# Designing a minibinder for 7,8-dihydroneopterin aldolase

The target is 7,8-dihydroneopterin aldolase: MKIEAMKISLEEMHFYAYHGVFPQERCVGNDFVLQLTLWAEVAGSLEHDDLTETISYADVYEVVKAEMAIPSQLLEHVVGRISQRLFEDFPRLSRLSLTLSKRNPPFPGEVRSASFSLEASREG

The starting binder, our first reference: GITLSEEQIELIMEMFRQQGKSPRMIVKSREYLRENPGNDEVIQEFINMLTPEQRRVVEEAMRRQ

Predicted complex (target, then binder):
């Protein structure tokens, strides 16, 4: 068997948070949804049932939760902080894909969500 | 400036419900407006979150007192 890719996903993580450029956003908050896919060097976990050979999705969730609790004005900045910390905290992580969505953004359009997506690889 | 009545606050909350805002956001929005009922900047920020149609409805109701 030739392994082409190994991915771990946390789908539709829901947070209530205070990111935004408008003052009321930072006081009132908004609903956010985060989609995360991690490409990781976890081939050993296919052979051995050992937590040390994988990335714990629970540990990943806690990092995301901690960063979401720190307000920023821009979705881009939140995504940047989360991405950088994930690469720092999880050495097996080689690539990630992350989409952060703000539900019902506070402008006069009828828009279900506004999103920012990032795909990144570990620098060599 | 203008001080929002409870009826006007609830009208804005109904407009937010029509936009699909979550119950938690509505509760927090109501609380924030009640804490700042005469703050023109806060009121304007909430009005700016409405669609043009919703804004007309709310502004009309505010004129009627």
């Amino acid at each position: 068997m030739k392994i082409e890719a190994m991915k771990i996903s946390l789908e539709e993580m829901h947070f209530y948070a205070y990111h935004g450029v408008f003052p009321q956003e930072r006081c009132v908050g908004n609903d956010f949804v985060l989609q995360l896919t991690l490409w990781a060097e976890v081939a050993g976990s296919l052979e051995h049932d050992d937590l040390t050979e994988t990335i714990s999705y629970a540990d990943v969730y806690e990092v995301v939760k901690a960063e979401m609790a720190i307000p920023s004005q821009l979705l881009e900045h939140v995504v940047g902080r989360i991405s950088q910390r994930l690469f720092e905290d999880f050495p097996r992580l080689s690539r990630l894909s992350l989409t952060l969505s703000k539900r019902n953004p506070p402008f006069p359009g009828e828009v279900r969500s506004a999103s920012f997506s990032l795909e990144a690889s570990r620098e060599g | 400036g203008i001080t929002l009545s409870e009826e006007q606050i609830e009208l804005i909350m109904e407009m937010f419900r029509q936009q699909g805002k979550s119950p938690r956001m509505i509760v927090k929005s109501r609380e924030y407006l009640r804490e700042n009922p005469g703050n023109d900047e806060v009121i304007q920020e909430f009005i700016n979150m409405l669609t043009p149609e919703q804004r007309r409805v709310v502004e009309e109701a505010m004129r009627r007192q």

All structures and effects are computed rather than measured, with each outcome drawn from a comparison of predicted interfaces.

## 1. V42I/M49Q

Binder Met49 rests against target Gln24 and Pro106, while Val42 makes no lasting contact. Does V42I/M49Q tighten or loosen the modelled complex?

Neither, so the reference stays. Gln49 keeps Pro106, but both it and binder Phe46 lack contact with Gln24. Ile42 remains off the interface. The lost contacts seem to matter little here.

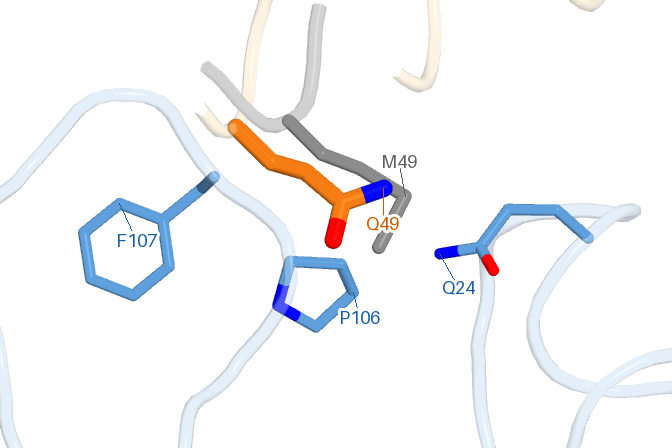
M49Q is shown with the old side chain gray, the new one orange, and target Gln24, Pro106 and Phe107 blue. In every panel, a dashed line is a polar contact in that particular model; some don't hold up in repeat predictions, and the text doesn't count them.

## 2. K21R/R24E/M25F/E45N

Binder Lys21 hydrogen-bonds to the target's Asn104 backbone. Arg24 touches target Tyr16, Met25 touches Tyr16 and Asn30, and Glu45 touches Pro23 and Gln24. Does K21R/R24E/M25F/E45N damage predicted binding?

It doesn't; predicted binding improves, and this becomes the reference. In a shifted pose, Arg21 hydrogen-bonds to target Asn30 and Asn104 and lies against Arg103 despite their like charges. Phe25 meets target Tyr16 and Val28, Glu24 keeps Tyr16, and Asn45 hydrogen-bonds to Gln24. Added hydrogen bonds and aromatic packing may both help, but no substitution is isolated.

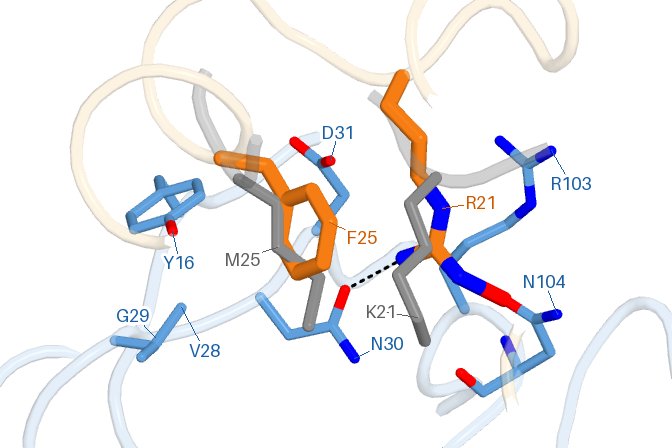
M25F and K21R appear with target Tyr16, Val28, Asn30, Arg103 and Asn104.

## 3. Q19R/R21M/F25M/N45H

Binder Gln19 shares a backbone hydrogen bond with target Arg103. Arg21 bonds to target Asn30 and Asn104, Asn45 bonds to Gln24, and Phe25 covers Tyr16 and Val28. How does predicted binding shift, if at all, with Q19R/R21M/F25M/N45H?

It shifts sharply downward, and the reference stands. The binder cannot be placed reliably, so there are no new contacts to interpret. Losing several polar anchors together is one possible cause.

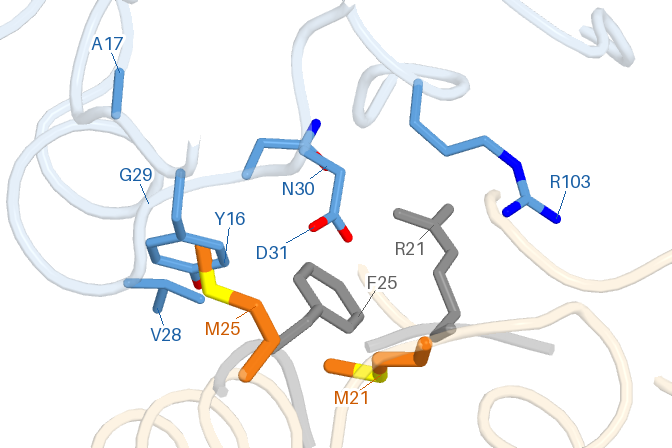
R21M and F25M are laid onto the reference pose beside target Tyr16, Val28, Asn30 and Arg103.

## 4. G38D/V42I/M49Q

Binder Gly38 has no regular partner, Val42 grazes target Gln24, and Met49 touches Pro106. How, does G38D/V42I/M49Q change modelled binding?

It leaves it about as is, and the variant is not kept. Each new residue repeats its predecessor's contacts or lack of them, and small gains and losses elsewhere appear to cancel.

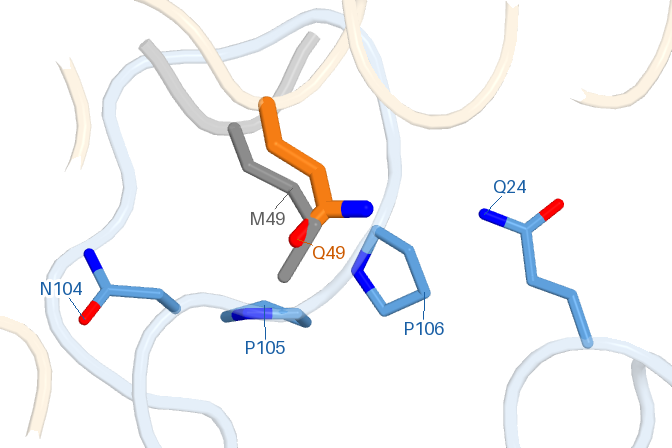
M49Q appears with target Gln24, Asn104, Pro105 and Pro106.

## 5. M49Q

Binder Met49, in helix 3, leans on target Pro106. What happens to predicted binding with M49Q alone?

Nothing much, so methionine stays. Gln49 also leans on Pro106, suggesting that a polar side chain of similar length serves this contact equally well.

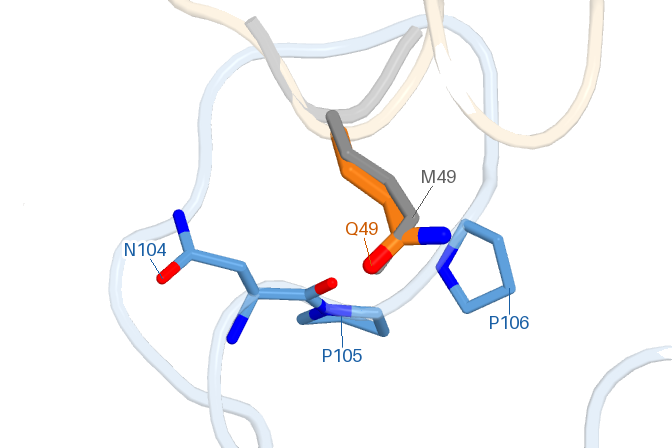
M49Q is shown beside target Asn104, Pro105 and Pro106.

## 6. R21I/F46L

Binder Arg21 reaches from a loop to target Asn30, Arg103 and Asn104, while Phe46 touches Gln24. Does R21I/F46L raise predicted binding?

It doesn't; it lowers it greatly, and the variant is dropped. No reliable pose emerges. Isoleucine cannot supply arginine's side-chain hydrogen bonds, an explanation that also fits methionine in variant 3, though neither is tested alone.

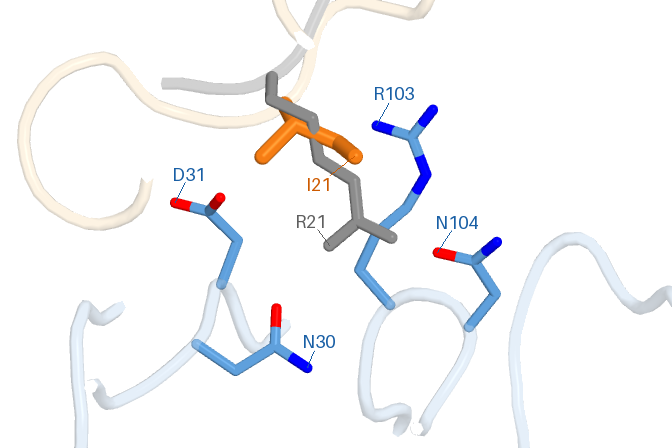
R21I is laid onto the reference pose near target Asn30, Asp31, Arg103 and Asn104.

## 7. Q19M/F25Y/K28Y

Binder Gln19 bonds to target Arg103, Phe25 touches Tyr16 and Val28, and Lys28 touches Val28 while hydrogen-bonding to Tyr18. Does Q19M/F25Y/K28Y tighten or loosen the modelled complex?

It loosens it, so the reference holds. Met19 only brushes the target, and Tyr25 keeps just Val28. Tyr28 meets target Tyr16 and Val28 but misses the Tyr18 bond. The new packing probably fails to repay the lost hydrogen bonds.

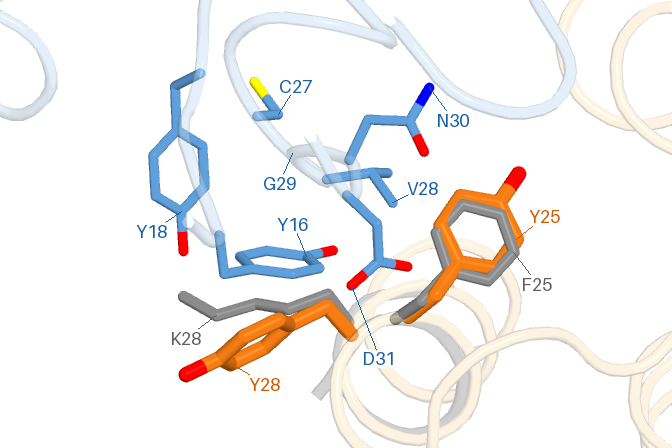
F25Y and K28Y appear with target Tyr16, Tyr18 and Val28.

## 8. F46I/M49Q/E59R

Binder Phe46 touches target Gln24, Met49 touches Pro106, and Glu59 has no steady partner. Does F46I/M49Q/E59R damage predicted binding?

No, it improves, making this the reference. Gln49 hydrogen-bonds to target Gln24 and the Asn104 backbone and rests on Pro105 and Pro106. Ile46 hardly reaches Gln24, and Arg59 stays clear. Since M49Q alone is neutral, the smaller residue at binder position 46 may give glutamine room to settle, though E59R could contribute.

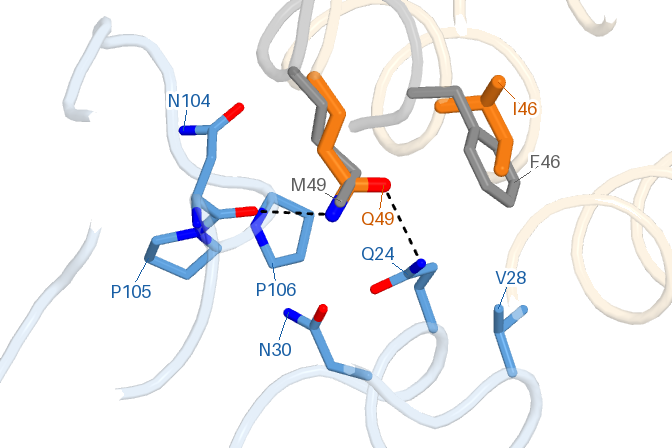
M49Q and F46I appear with target Gln24, Asn104, Pro105 and Pro106.

## 9. R21N/Q49W

Binder Arg21 engages target Asn30, Arg103 and Asn104, while Gln49 spans Gln24 and the loop from Asn104 to Pro106. Which way, if any, does R21N/Q49W shift predicted binding?

Upward, and both substitutions carry forward. Trp49 contacts target Gln24, Glu25, Val28, Asn104 and Pro106 and hydrogen-bonds to the Asn104 backbone. Asn21 retains only a bond to Asn104. The broad indole plausibly fills the space between the target's helix and loop, although this variant alone cannot divide the credit.

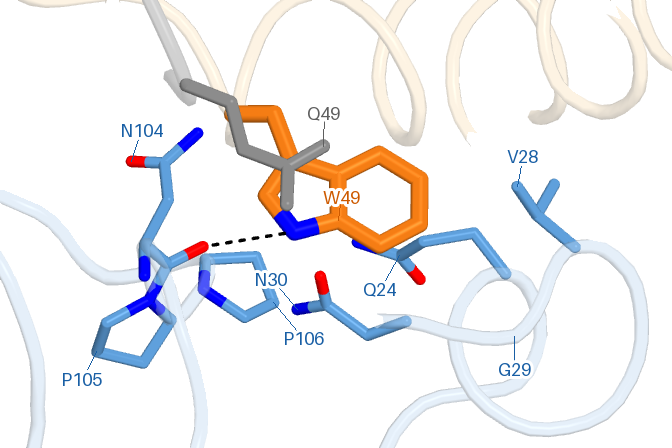
Q49W is shown among target Gln24, Val28, Asn104 and Pro106.

## 10. Q19M/N45P/N48S

Binder Gln19 bonds to target Arg103 and Asn104, Asn45 holds Gln24, and Asn48 skims Gln24, Pro106 and Phe107. How does Q19M/N45P/N48S change computed binding?

It erodes it, and the reference remains. Pro45 preserves the Gln24 contacts and Ser48 adds a hydrogen bond there, but Met19 loses both of glutamine's bonds. That loss echoes variant 7, and proline may also strain helix 3.

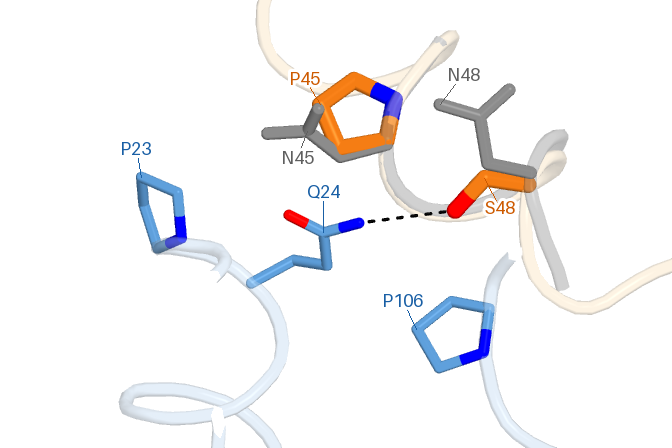
N45P and N48S appear with target Pro23, Gln24 and Pro106.

## 11. E24D/F25Y/N45H/R55Q

Binder Glu24 touches target Tyr16, Phe25 touches Val28 and Asn30, Asn45 holds Gln24, and Arg55 bonds to the Phe107 backbone. What happens to predicted binding with E24D/F25Y/N45H/R55Q?

It gets much weaker, and the variant is discarded. Without a dependable pose, contacts cannot explain why. F25Y and N45H each appear in an earlier losing variant, which makes them suspects only.

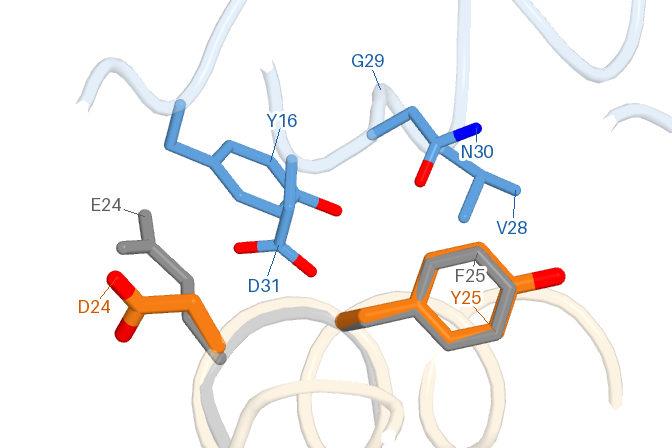
F25Y and E24D appear with target Tyr16, Val28, Asn30 and Asp31.

## 12. N45E/W49M

Binder Asn45 shares a backbone hydrogen bond with target Gln24, and Trp49 bridges the target's helix and loop. Does N45E/W49M raise predicted binding?

No, it lowers it steeply, so the reference stays. Met49 keeps target Asn104 and Pro106 but loses Gln24, Glu25 and Val28. Glu45 touches Gln24 without the bond. Together they probably release much of the hold on the target's helix.

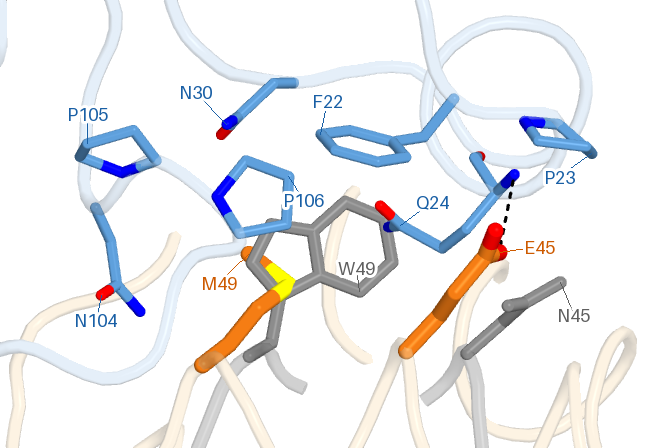
W49M and N45E appear with target Pro23, Gln24, Asn104 and Pro106.

## 13. V42I

Binder Val42, in helix 3, makes no persistent target contact. Does V42I tighten or loosen the modelled complex?

It loosens it, and valine stays. Ile42 is also off the interface, though binder Gln19 loses its bond to target Arg103. The contacts offer no direct explanation. Variants 1 and 4 tolerate this substitution, so its effect may depend on the surrounding sequence.

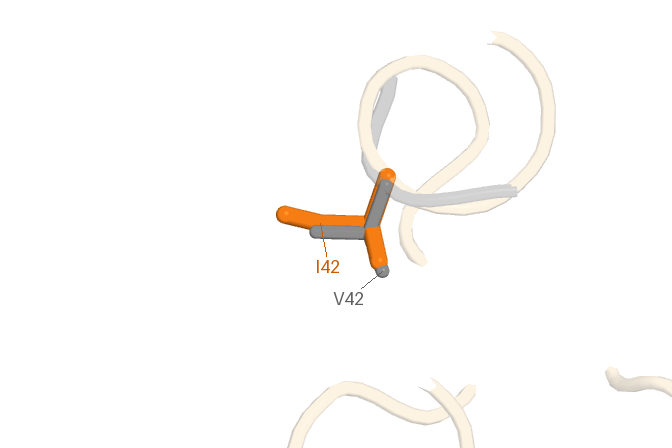
V42I is shown with no target residue near enough to draw.

## 14. N21R

Binder Asn21 hydrogen-bonds to target Asn104. Does N21R damage predicted binding?

It doesn't; it improves it, giving a new reference. Arg21 bonds to target Asn30 and the Asn104 backbone and lies along Arg103, its reach apparently outweighing charge repulsion. This design differs from variant 8 only by Q49W, so tryptophan earns its own credit too.

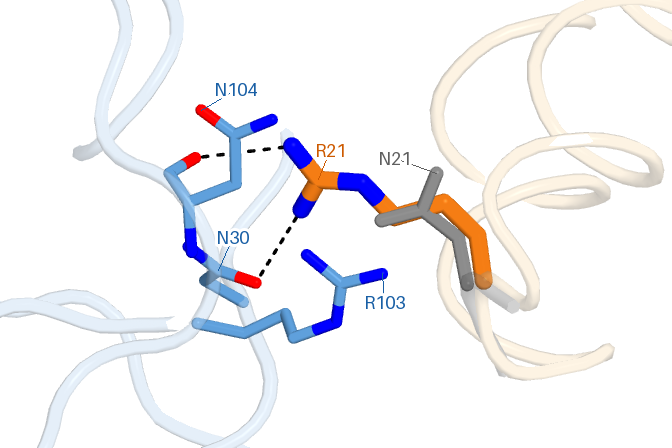
N21R appears with target Asn30, Arg103 and Asn104.

## 15. E24Q/R55K

Binder Glu24 rests on target Tyr16, and Arg55 bonds to the Phe107 backbone. How does predicted binding shift, if at all, with E24Q/R55K?

It doesn't shift appreciably, and the reference holds. The binder's new glutamine keeps Tyr16, while Lys55 loses the bond. Neither the negative charge nor that bond seems essential.

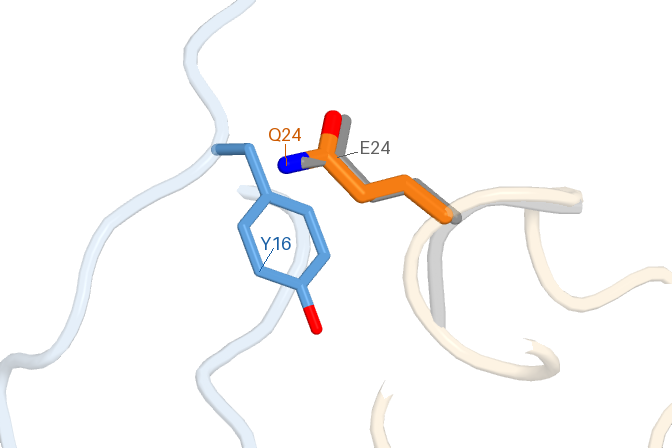
E24Q is shown beside target Tyr16.

## 16. Y32W

Binder Tyr32, in helix 2, covers target Gln24, Cys27 and Val28. How does Y32W change modelled binding?

It leaves it essentially as is, so tyrosine stays. Trp32 covers the same residues, suggesting that a larger ring fits but adds little.

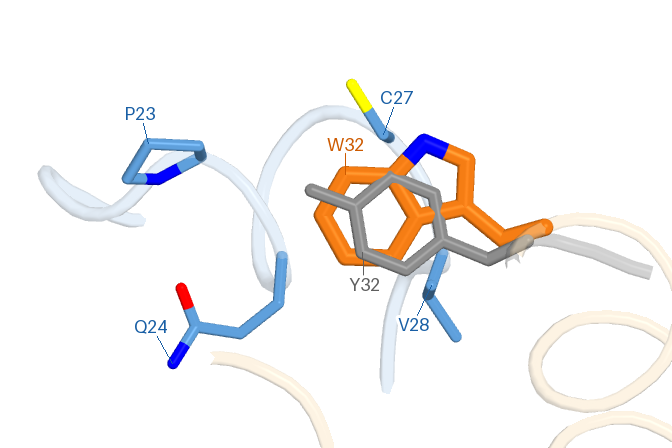
Y32W appears with target Pro23, Gln24, Cys27 and Val28.

## 17. Y32Q

Binder Tyr32 still lies across target Gln24, Cys27 and Val28. What happens to predicted binding with Y32Q?

It becomes far weaker, and tyrosine is retained. Gln32 reaches only Cys27, and binder Lys28 loses its bond to target Tyr18. Given that tryptophan is tolerated, this patch probably needs a broad aromatic face.

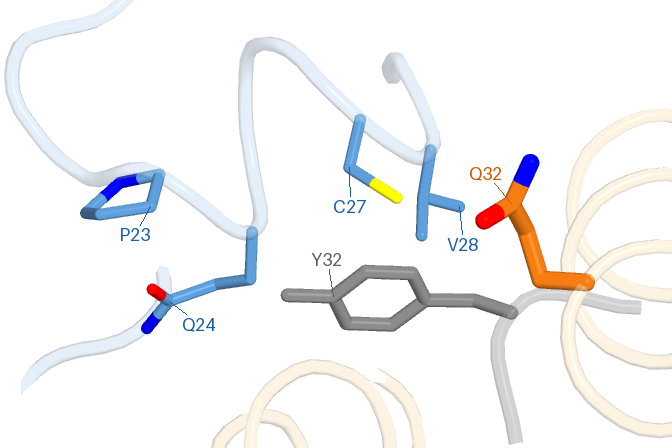
Y32Q is shown against target Pro23, Gln24, Cys27 and Val28.

## 18. E24Y/F25L/T51D

Binder Glu24 touches target Tyr16, Phe25 touches Val28 and Asn30, and Thr51 touches Glu110. Does E24Y/F25L/T51D raise predicted binding?

No, it lowers it greatly, and the reference stands. Tyr24 keeps Tyr16, Leu25 trades Val28 for Tyr16, and Asp51 puts negative charge beside Glu110. Binder Arg21 and Lys28 each lose a hydrogen bond. Repulsion and altered packing are both plausible causes.

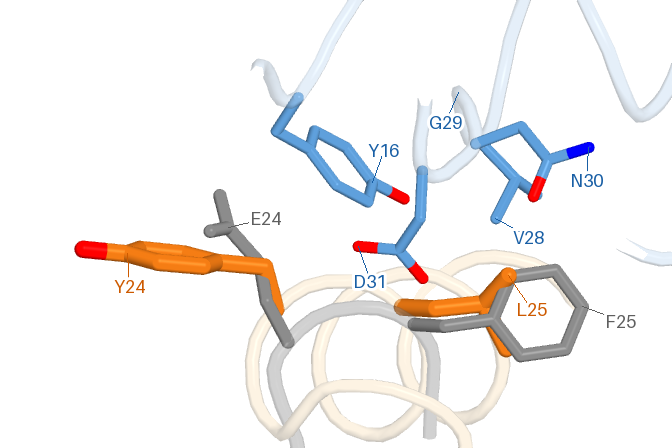
F25L and E24Y appear with target Tyr16, Val28 and Asn30.

## 19. R21E/S29N/Y32F

Binder Arg21 engages target Asn30, Arg103 and Asn104, Ser29 grazes Val28, and Tyr32 covers Gln24, Cys27 and Val28. Does R21E/S29N/Y32F tighten or loosen the modelled complex?

It loosens it greatly, and the variant is set aside. Asn29 and Phe32 keep the old contacts. Glu21 forms a salt bridge with Arg103 and bonds to Asn104, but loses Asn30 and the Asn104 backbone. Binder Phe25 and Trp49 also lose some packing. Pairing charges apparently cannot offset these losses, though no substitution is isolated.

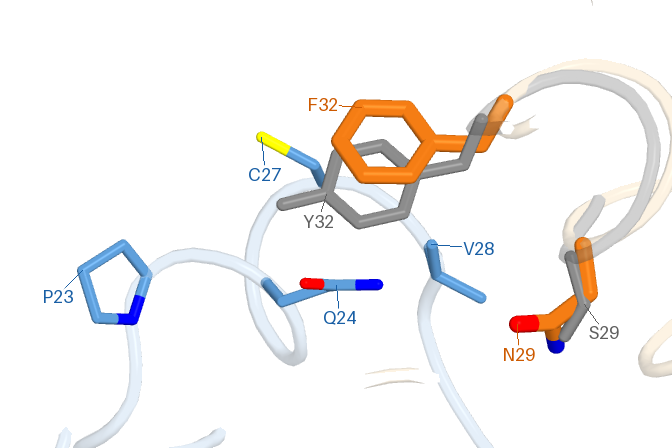
Y32F and S29N appear with target Gln24, Cys27 and Val28.

## What the target wants

Variant 14 is the overall best, with a confidently modelled interface and far better predicted binding than the start. It carries K21R/R24E/M25F/E45N/F46I/M49W/E59R.

Its sequence: GITLSEEQIELIMEMFRQQGRSPEFIVKSREYLRENPGNDEVIQNIINWLTPEQRRVVREAMRRQ

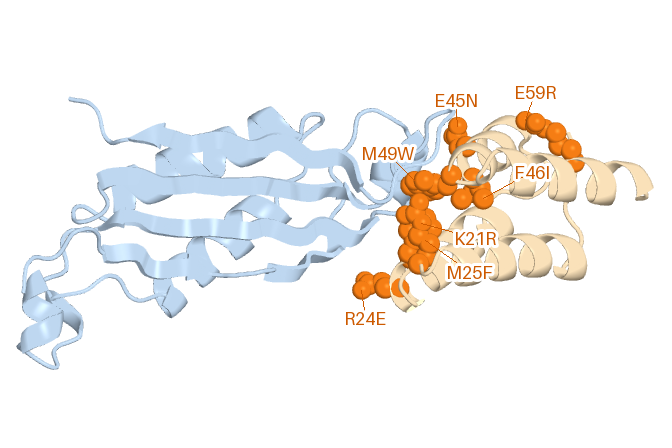
The final complex shows the target pale blue, the binder pale orange, and side chains that differ from the start as orange spheres.

The predictions most clearly favor three binder anchors. Tryptophan at 49 bridges the target's Gln24–Val28 helix and Asn104–Pro106 loop. Arginine at 21 hydrogen-bonds to target Asn30 and Asn104, even with Arg103 alongside. Tyrosine or tryptophan at 32 covers target Gln24, Cys27 and Val28.

Less certainly, because the evidence comes from combined substitutions, they favor binder Phe25 for packing and Gln19, Lys28 and Asn45 for hydrogen bonds. Binder positions 24 and 55 accept glutamine and lysine together.

In the binder, the predictions argue against glutamine at 32 and, alongside Trp49, isoleucine at 42. More tentatively, they also disfavor nonpolar or acidic residues at 21 and an acid at 51 facing target Glu110.